Q: The target is a RelE/StbE family addiction module toxin from Leptotrichia wadei, or possibly one domain of it: MKYKVIIREKAEKQLNKLDNSIKLKIMRYIKQNLNETDNPKKFGKALRYNLKGFWRYQVENYRIIAKIEESELFILVVQINKRDKIYI

The starting binder is a nanobody, numbered sequentially along its chain: QVQLVESGGGLVQAGGSLRLSCAASGRYFRYLSMGWFRQAPGKERESVAAISSSGGSTHYADSVKGRFTISRDNSKNTVYLQMNSLKPEDTAVYYCAAVNLFGSLSDIDAFYWGQGTQVTVSS

Folding the sequences together gives this model.
């Protein structure tokens, strides 16, 4: 079973604001580790409390916040921010 | 799962207009950025236009700017491509796709594809 990544519009906009070097690293991470994976939790950490149900992945000092839709085999990327700026 | 079905292709004289439609099935359409691609015989498939899931951002290939308009109606799960001032070089099979955008058409990844609709522009 392979998951497909859907990058939500807010996350697309956040990526578009980044310097090209870090944008490319984040794009590469998503393509290599999340898209078409059979184990979306492998490199991630489940979030708790007010972010329960979300997962986070790290690329340098940025976080990728996602929701894993197991029944539909989607990884919904909802935010891409520096570690100290997560708004859900 | 998402299924995409294009319609509205056909034969048209140069300078004419066509409107392509892409009907999407499934309940994830509102999350999907969408794109139109085309492939002429003997050429690689190229991106033509893309639209964000809300419809708030659109992107166009330089070869079609000012002539083509992408739009969407999320209440109908449909994406459109209005093609005006058509030229013979616009002749291609046109594909609808669900895409991830990374800021531009050069950074576009399609992950669901329609079957395509033929557009033929005669001189």
């Amino acid at each position: 079973m392979k998951y497909k990544v859907i990058i939500r519009e807010k996350a697309e906009k956040q990526l578009n604001k980044l310097d090209n070097s870090i944008k490319l690293k984040i794009m590469r991470y998503i393509k290599q580790n999340l898209n078409e994976t059979d184990n979306p939790k492998k490199f991630g950490k489940a979030l708790r409390y007010n972010l329960k149900g979300f997962w986070r992945y790290q690329v340098e000092n940025y976080r990728i916040i996602a929701k894993i839709e197991e029944s539909e085999l989607f990884i919904l990327v909802v935010q891409i921010n520096k570690r100290d700026k997560i708004y859900i | 799962q998402v299924q995409l079905v294009e319609s509205g292709g056909g034969l048209v004289q140069a300078g004419g207009s066509l409107r392509l439609s892409c009907a999407a099935s499934g309940r994830y359409f509102r999350y999907l950025s969408m794109g139109w691609f085309r492939q002429a015989p003997g050429k690689e498939r190229e991106s033509v236009a893309a639209i964000s899931s809300s419809g708030g951002s659109t992107h166009y290939a330089d070869s079609v700017k000012g002539r083509f308009t992408i739009s969407r109606d999320n209440s109908k799960n449909t994406v459109y491509l209005q093609m005006n001032s058509l030229k013979p070089e616009d002749t291609a099979v046109y594909y609808c796709a669900a895409v991830n955008l990374f800021g531009s058409l050069s950074d576009i990844d399609a992950f669901y594809w329609g079957q395509g609709t033929q557009v033929t522009v005669s001189s």

What is the site like?

A: The target's strands present Lys4 through Ile7, Glu69, Phe74 and Leu76, with Arg8 and Glu72 in loops. Its helices add the acidic Glu9 and Glu12, the hydrophobic Leu15 and Met27, and the basic Lys23 and Lys31. All structures and outcomes here are computed predictions, with no binding measurements behind them. Each trial is compared with the parent, the best design so far.

Q: What does G103R do in CDR3?

A: It is predicted to impair binding, so glycine stays. Gly103 only grazes target Asn16 and Lys23. Arginine brings a positive charge near that lysine, probably causing repulsion.

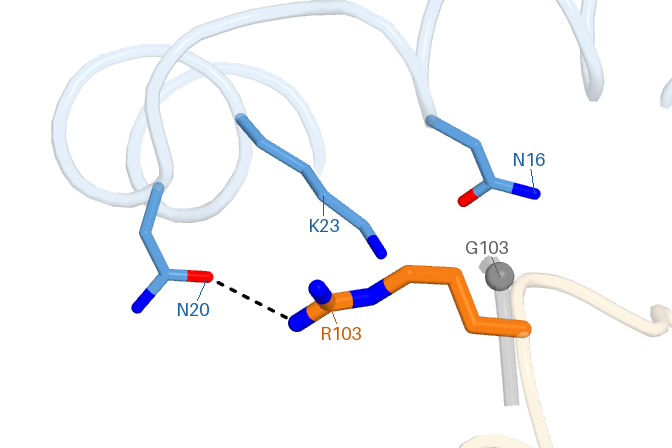
G103R with target Asn16, Asn20 and Lys23, showing the old side chain in gray, the new in orange and target residues in blue. Throughout, dashed lines are the polar contacts of just the one model drawn; some don't hold up in repeat predictions, and the text doesn't count them.

Q: How does Y31R/N100K, spanning CDR1 and CDR3, fare?

A: The calculation strongly disfavors it, and both are dropped. In the parent, Tyr31 rests against target Arg8 and Leu76, while Asn100 hydrogen-bonds to the backbone of target Val5 and Ile7. The variant cannot be placed reliably, and either substitution could be responsible.

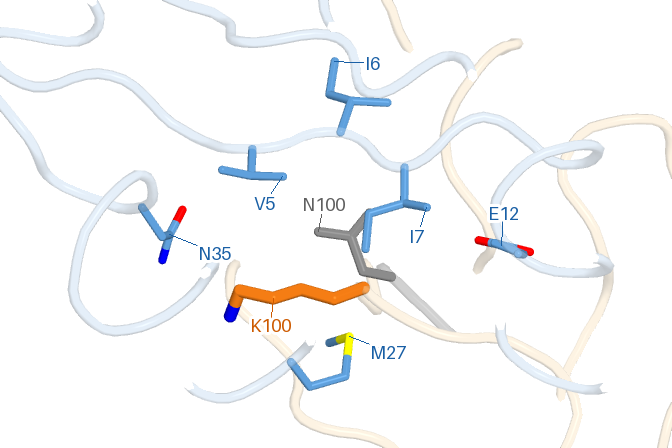
N100K with target Val5, Ile6, Ile7, Glu12, Met27 and Asn35.

Q: And S33Q/Y112K, in the same two loops?

A: This pair comes out behind in the prediction and is set aside. Ser33 hydrogen-bonds to target Glu12, whereas glutamine merely brushes it and Ile7. Tyr112 lies against target Lys4 and Phe74, whereas lysine finds no lasting contact. Either loss could matter.

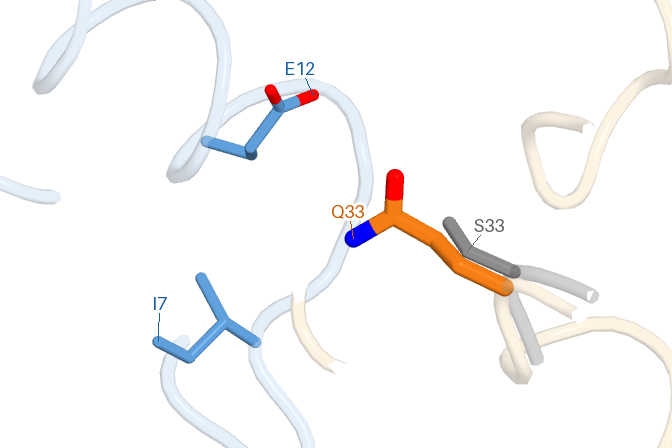
S33Q with target Ile7 and Glu12.

Q: What about N100Y?

A: Predicted binding is about unchanged, so asparagine remains. Tyrosine keeps the hydrogen bond to the target's Val5 backbone, loses the one to Ile7, and contacts Val5, Ile7 and Met27. Added packing may offset the lost bond, though other contacts shift too.

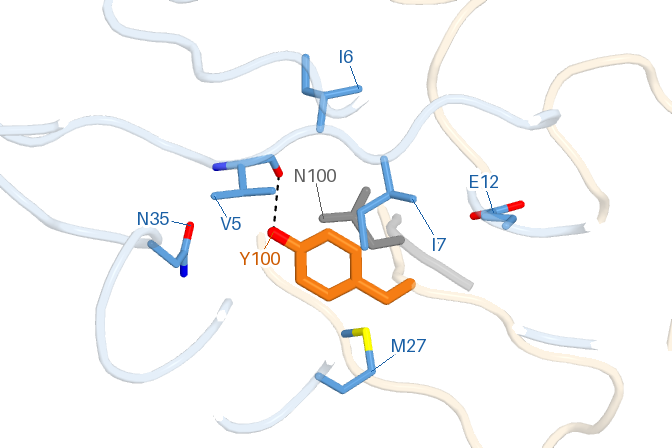
N100Y with target Val5, Ile6, Ile7, Glu12, Met27 and Asn35.

Q: What happens with D109E in CDR3?

A: The calculation shows no real preference, and the parent stands. Both acids form a salt bridge with target Lys31, and the longer glutamate also leans against it, without evident benefit.

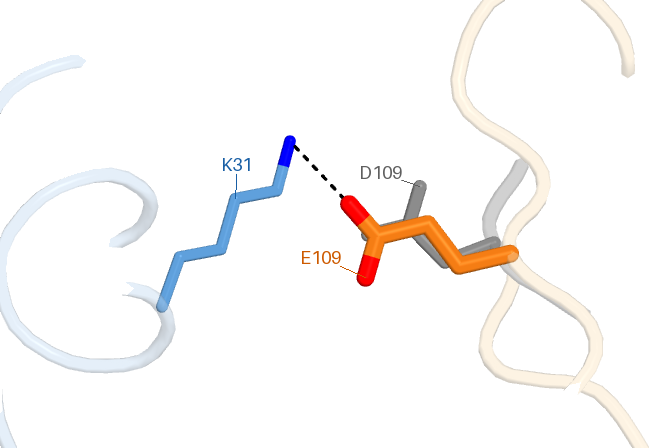
D109E with target Lys31.

Q: And G56E in CDR2?

A: It comes out level in the prediction and is not kept. Gly56 hardly reaches target Glu9. Glutamate puts a like charge nearby, but may have room to turn toward solvent.

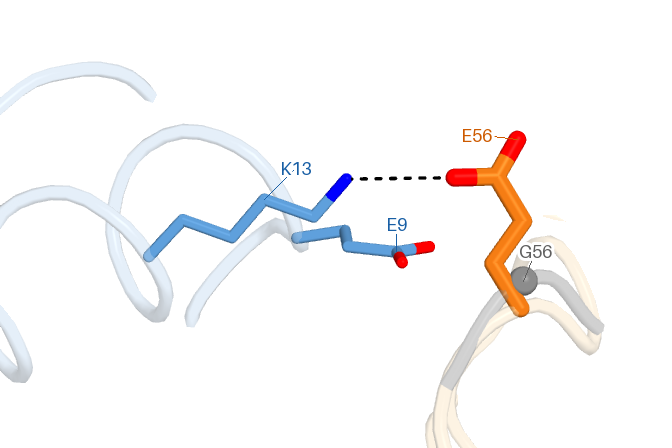
G56E with target Glu9 and Lys13.

Q: How does Y112M do?

A: It is predicted to improve binding and joins the parent. Methionine lies against target Lys4 and Phe74, just as tyrosine does. The contacts leave the gain unexplained, though a flexible nonpolar chain may fit more comfortably.

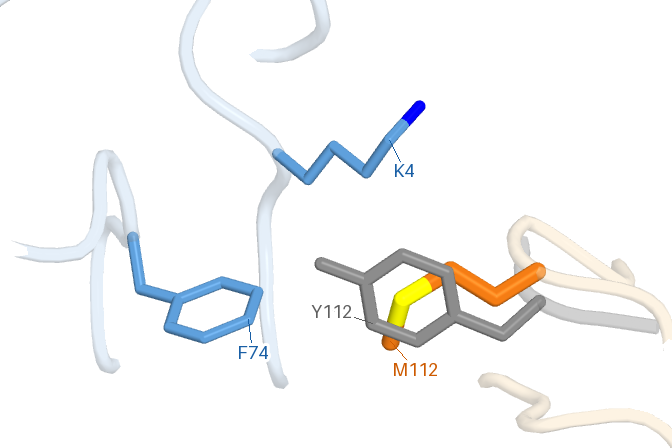
Y112M with target Lys4 and Phe74.

Q: What does Y31F change?

A: Expected binding stays about the same, and tyrosine is retained. Either ring meets target Arg8 and Leu76, suggesting the hydroxyl is dispensable. Elsewhere, binder Ser33 loses its hydrogen bond to target Glu12, and binder Asp107 its salt bridge to target Lys23, at no apparent net cost.

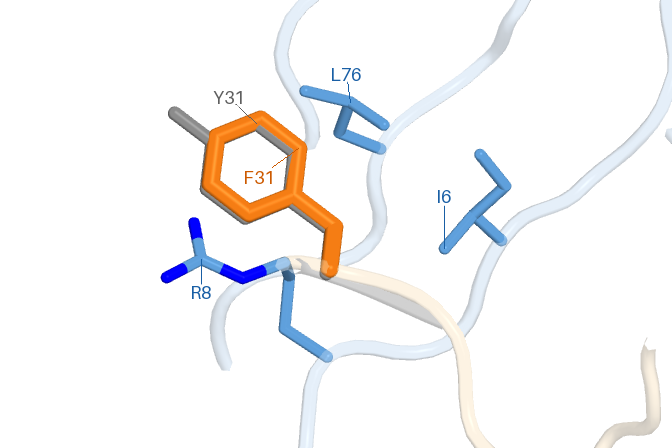
Y31F with target Ile6, Arg8 and Leu76.

Q: And D109L?

A: It is neither favored nor disfavored by the calculation, so aspartate stays. In this parent Asp109 only skims target Lys31, as does leucine. With glutamate also neutral, the earlier salt bridge seems to contribute little.

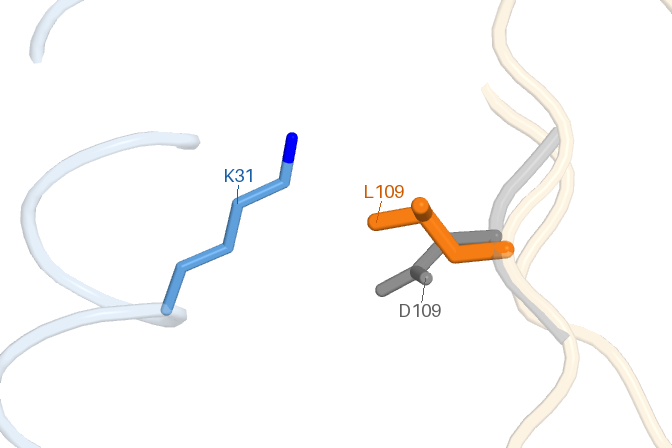
D109L with target Lys31.

Q: What about Y28F/F111L, in CDR1 and CDR3?

A: The variant is expected to be a stronger binder and becomes the parent. Phe28 gives up tyrosine's hydrogen bond to target Glu69 but still nestles against Glu69, Glu72, Phe74 and Leu76. Leu111 trades the ring's contacts with target Lys4 and Ile6 for a backbone hydrogen bond to Lys4.

Binder Gln1 also gains a hydrogen bond to the target's Lys2 backbone, and binder Arg27 a salt bridge to target Glu69, while the bonds from binder Ser33 and Asp107 lapse. Neither substitution can be credited alone.

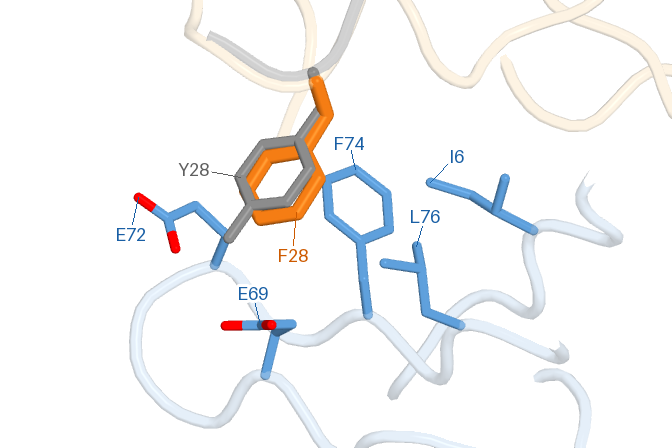
Y28F with target Ile6, Glu69, Glu72, Phe74 and Leu76.

Q: How does S54G fare in CDR2?

A: It is predicted to diminish binding, so serine is kept. Ser54 hydrogen-bonds to target Glu9 through both backbone and side chain. Glycine keeps only the backbone bond, suggesting that the hydroxyl helps hold this carboxylate.

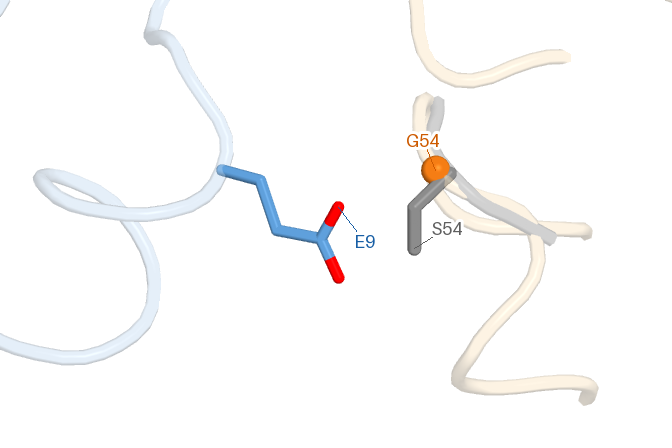
S54G with target Glu9.

Q: And N100E/F102I, both in CDR3?

A: The pair falls far behind in the prediction and is discarded. Glu100 still touches target Ile7 but loses both of asparagine's bonds to the strand backbone. Phe102 contacts target Ile7, Leu15 and Met27, with a backbone hydrogen bond to Lys23. Isoleucine loses that bond and Ile7, resting against Glu12, Leu15, Lys23 and Met27. Binder Gln1 and Arg27 lose contacts too, and the blame cannot be divided.

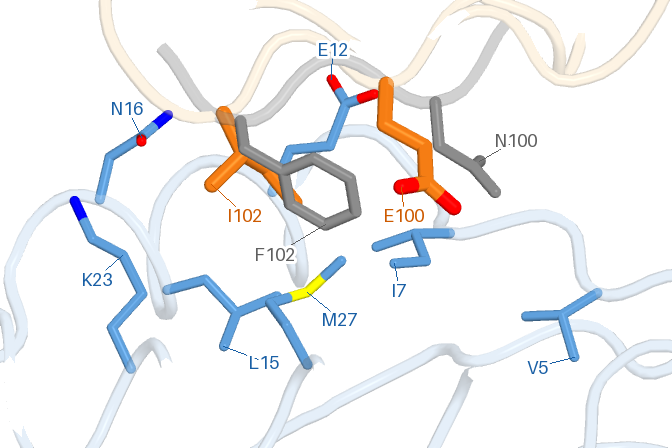
N100E/F102I with target Val5, Ile7, Glu12, Leu15, Asn16, Lys23 and Met27.

Q: What does L101D do in that loop?

A: A much weaker binder is expected, so leucine remains. Leu101 makes only glancing contact with target Glu12, but aspartate sets a negative charge beside it, and repulsion is the likely cause. Binder Phe28 also slips off target Leu76.

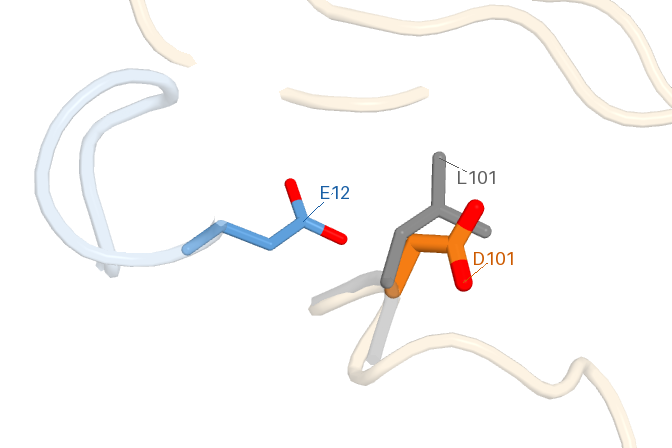
L101D with target Glu12.

Q: What about S33F?

A: It is predicted to boost binding and is carried forward. Ser33 scarcely reaches target Glu12 in this parent, while phenylalanine lies against both Glu9 and Glu12. Glutamates have nonpolar stems, and covering them plausibly outweighs the loss of binder Gln1's bond to target Lys2 and binder Phe28's contact with target Leu76.

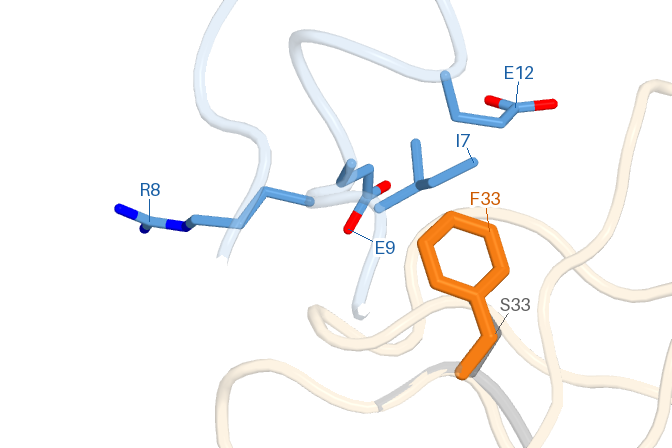
S33F with target Ile7, Arg8, Glu9 and Glu12.

Q: And N100D?

A: It is heavily disfavored by the calculation and is not adopted. No dependable binding arrangement emerges. Aspartate matches asparagine's size but lacks its side-chain hydrogen-bond donor, and would hold a charge against the target's Val5 and Ile7 backbone. That could explain why neutral, donor-bearing tyrosine is tolerated while aspartate is not.

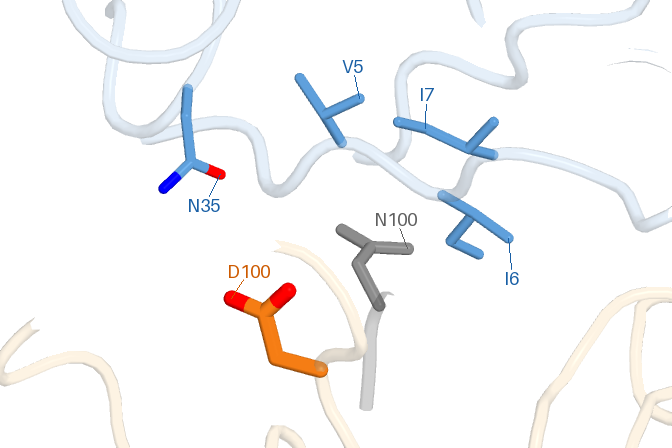
N100D with target Val5, Ile6, Ile7 and Asn35.

Q: How does F28L/L101Y do?

A: The prediction puts it behind the parent, which stands. Leu28 keeps the ring's contacts with target Ile6, Glu72 and Phe74 but misses Glu69. Tyr101 only brushes target Glu12 and Asn16, adding little over leucine. Binder Arg27 gains contacts with target Ser71 and Glu72, evidently not enough to compensate, and the individual costs are unknown.

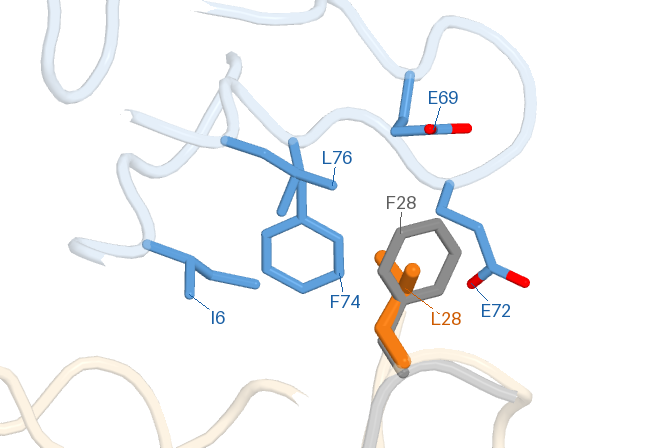
F28L with target Ile6, Glu69, Glu72, Phe74 and Leu76.

Q: And F28H/S53N, in CDR1 and CDR2?

A: This is predicted to impair binding sharply, and neither is kept. The smaller, more polar His28 retains target Glu72 and Phe74 but loses Ile6 and Glu69. Asn53 gives up serine's hydrogen bond to target Glu9, only skirting it and Arg8. Both losses may contribute.

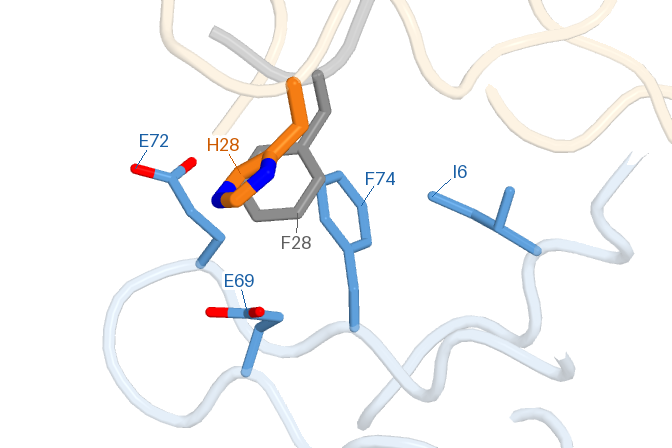
F28H with target Ile6, Glu69, Glu72 and Phe74.

Q: What happens with F102G?

A: It is expected to be a far weaker binder, so phenylalanine stays. Glycine abandons target Ile7, Leu15 and Met27, and its backbone bonds to Glu12 instead of Lys23. Binder Leu101 picks up Ile7 and Met27 but apparently cannot replace the ring, and binder Ser52 loses hold of target Glu9.

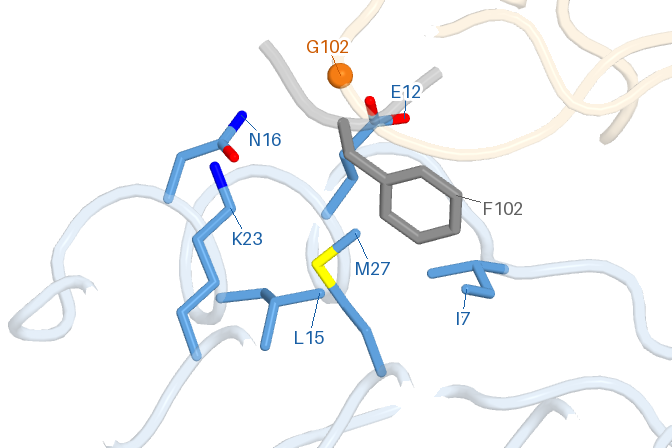
F102G with target Ile7, Glu12, Leu15, Asn16, Lys23 and Met27.

Q: Which design is best overall?

A: Y28F/S33F/F111L/Y112M comes out far ahead of the start in the prediction, with a confidently modelled interface. Its sequence is: QVQLVESGGGLVQAGGSLRLSCAASGRFFRYLFMGWFRQAPGKERESVAAISSSGGSTHYADSVKGRFTISRDNSKNTVYLQMNSLKPEDTAVYYCAAVNLFGSLSDIDALMWGQGTQVTVSS

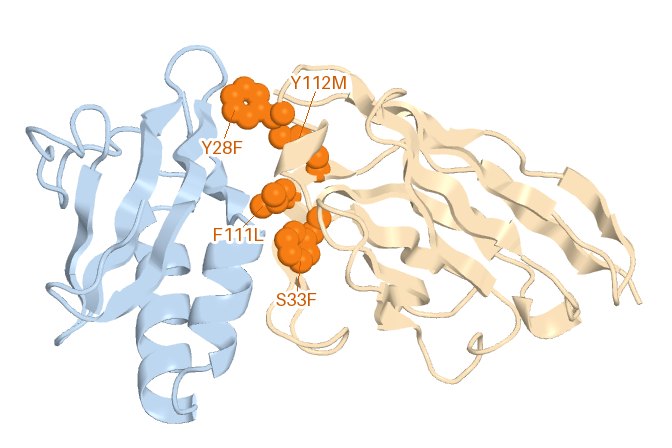
The whole final complex, with the target pale blue, the binder pale orange and side chains that differ from the start as orange spheres.

Q: What does this target want from a binder?

A: The predictions favor a large hydrophobic ring at binder position 102, against target Ile7, Leu15 and Met27, and a neutral hydrogen-bond donor at 100, facing the target's strand backbone. They favor serines at 52 to 54 around target Glu9, phenylalanine at 33 over target Glu9 and Glu12, and methionine at 112 against target Lys4 and Phe74. Phe28, beside target Ile6 and Phe74, is favored together with Leu111. Either tyrosine or phenylalanine suits 31, while 56 and 109 tolerate the substitutions tried.

The things to avoid are charge at binder position 100, especially aspartate, an acid at 101 near target Glu12, a positive charge at 103 near target Lys23, and stripping away the side chain at 54 or 102.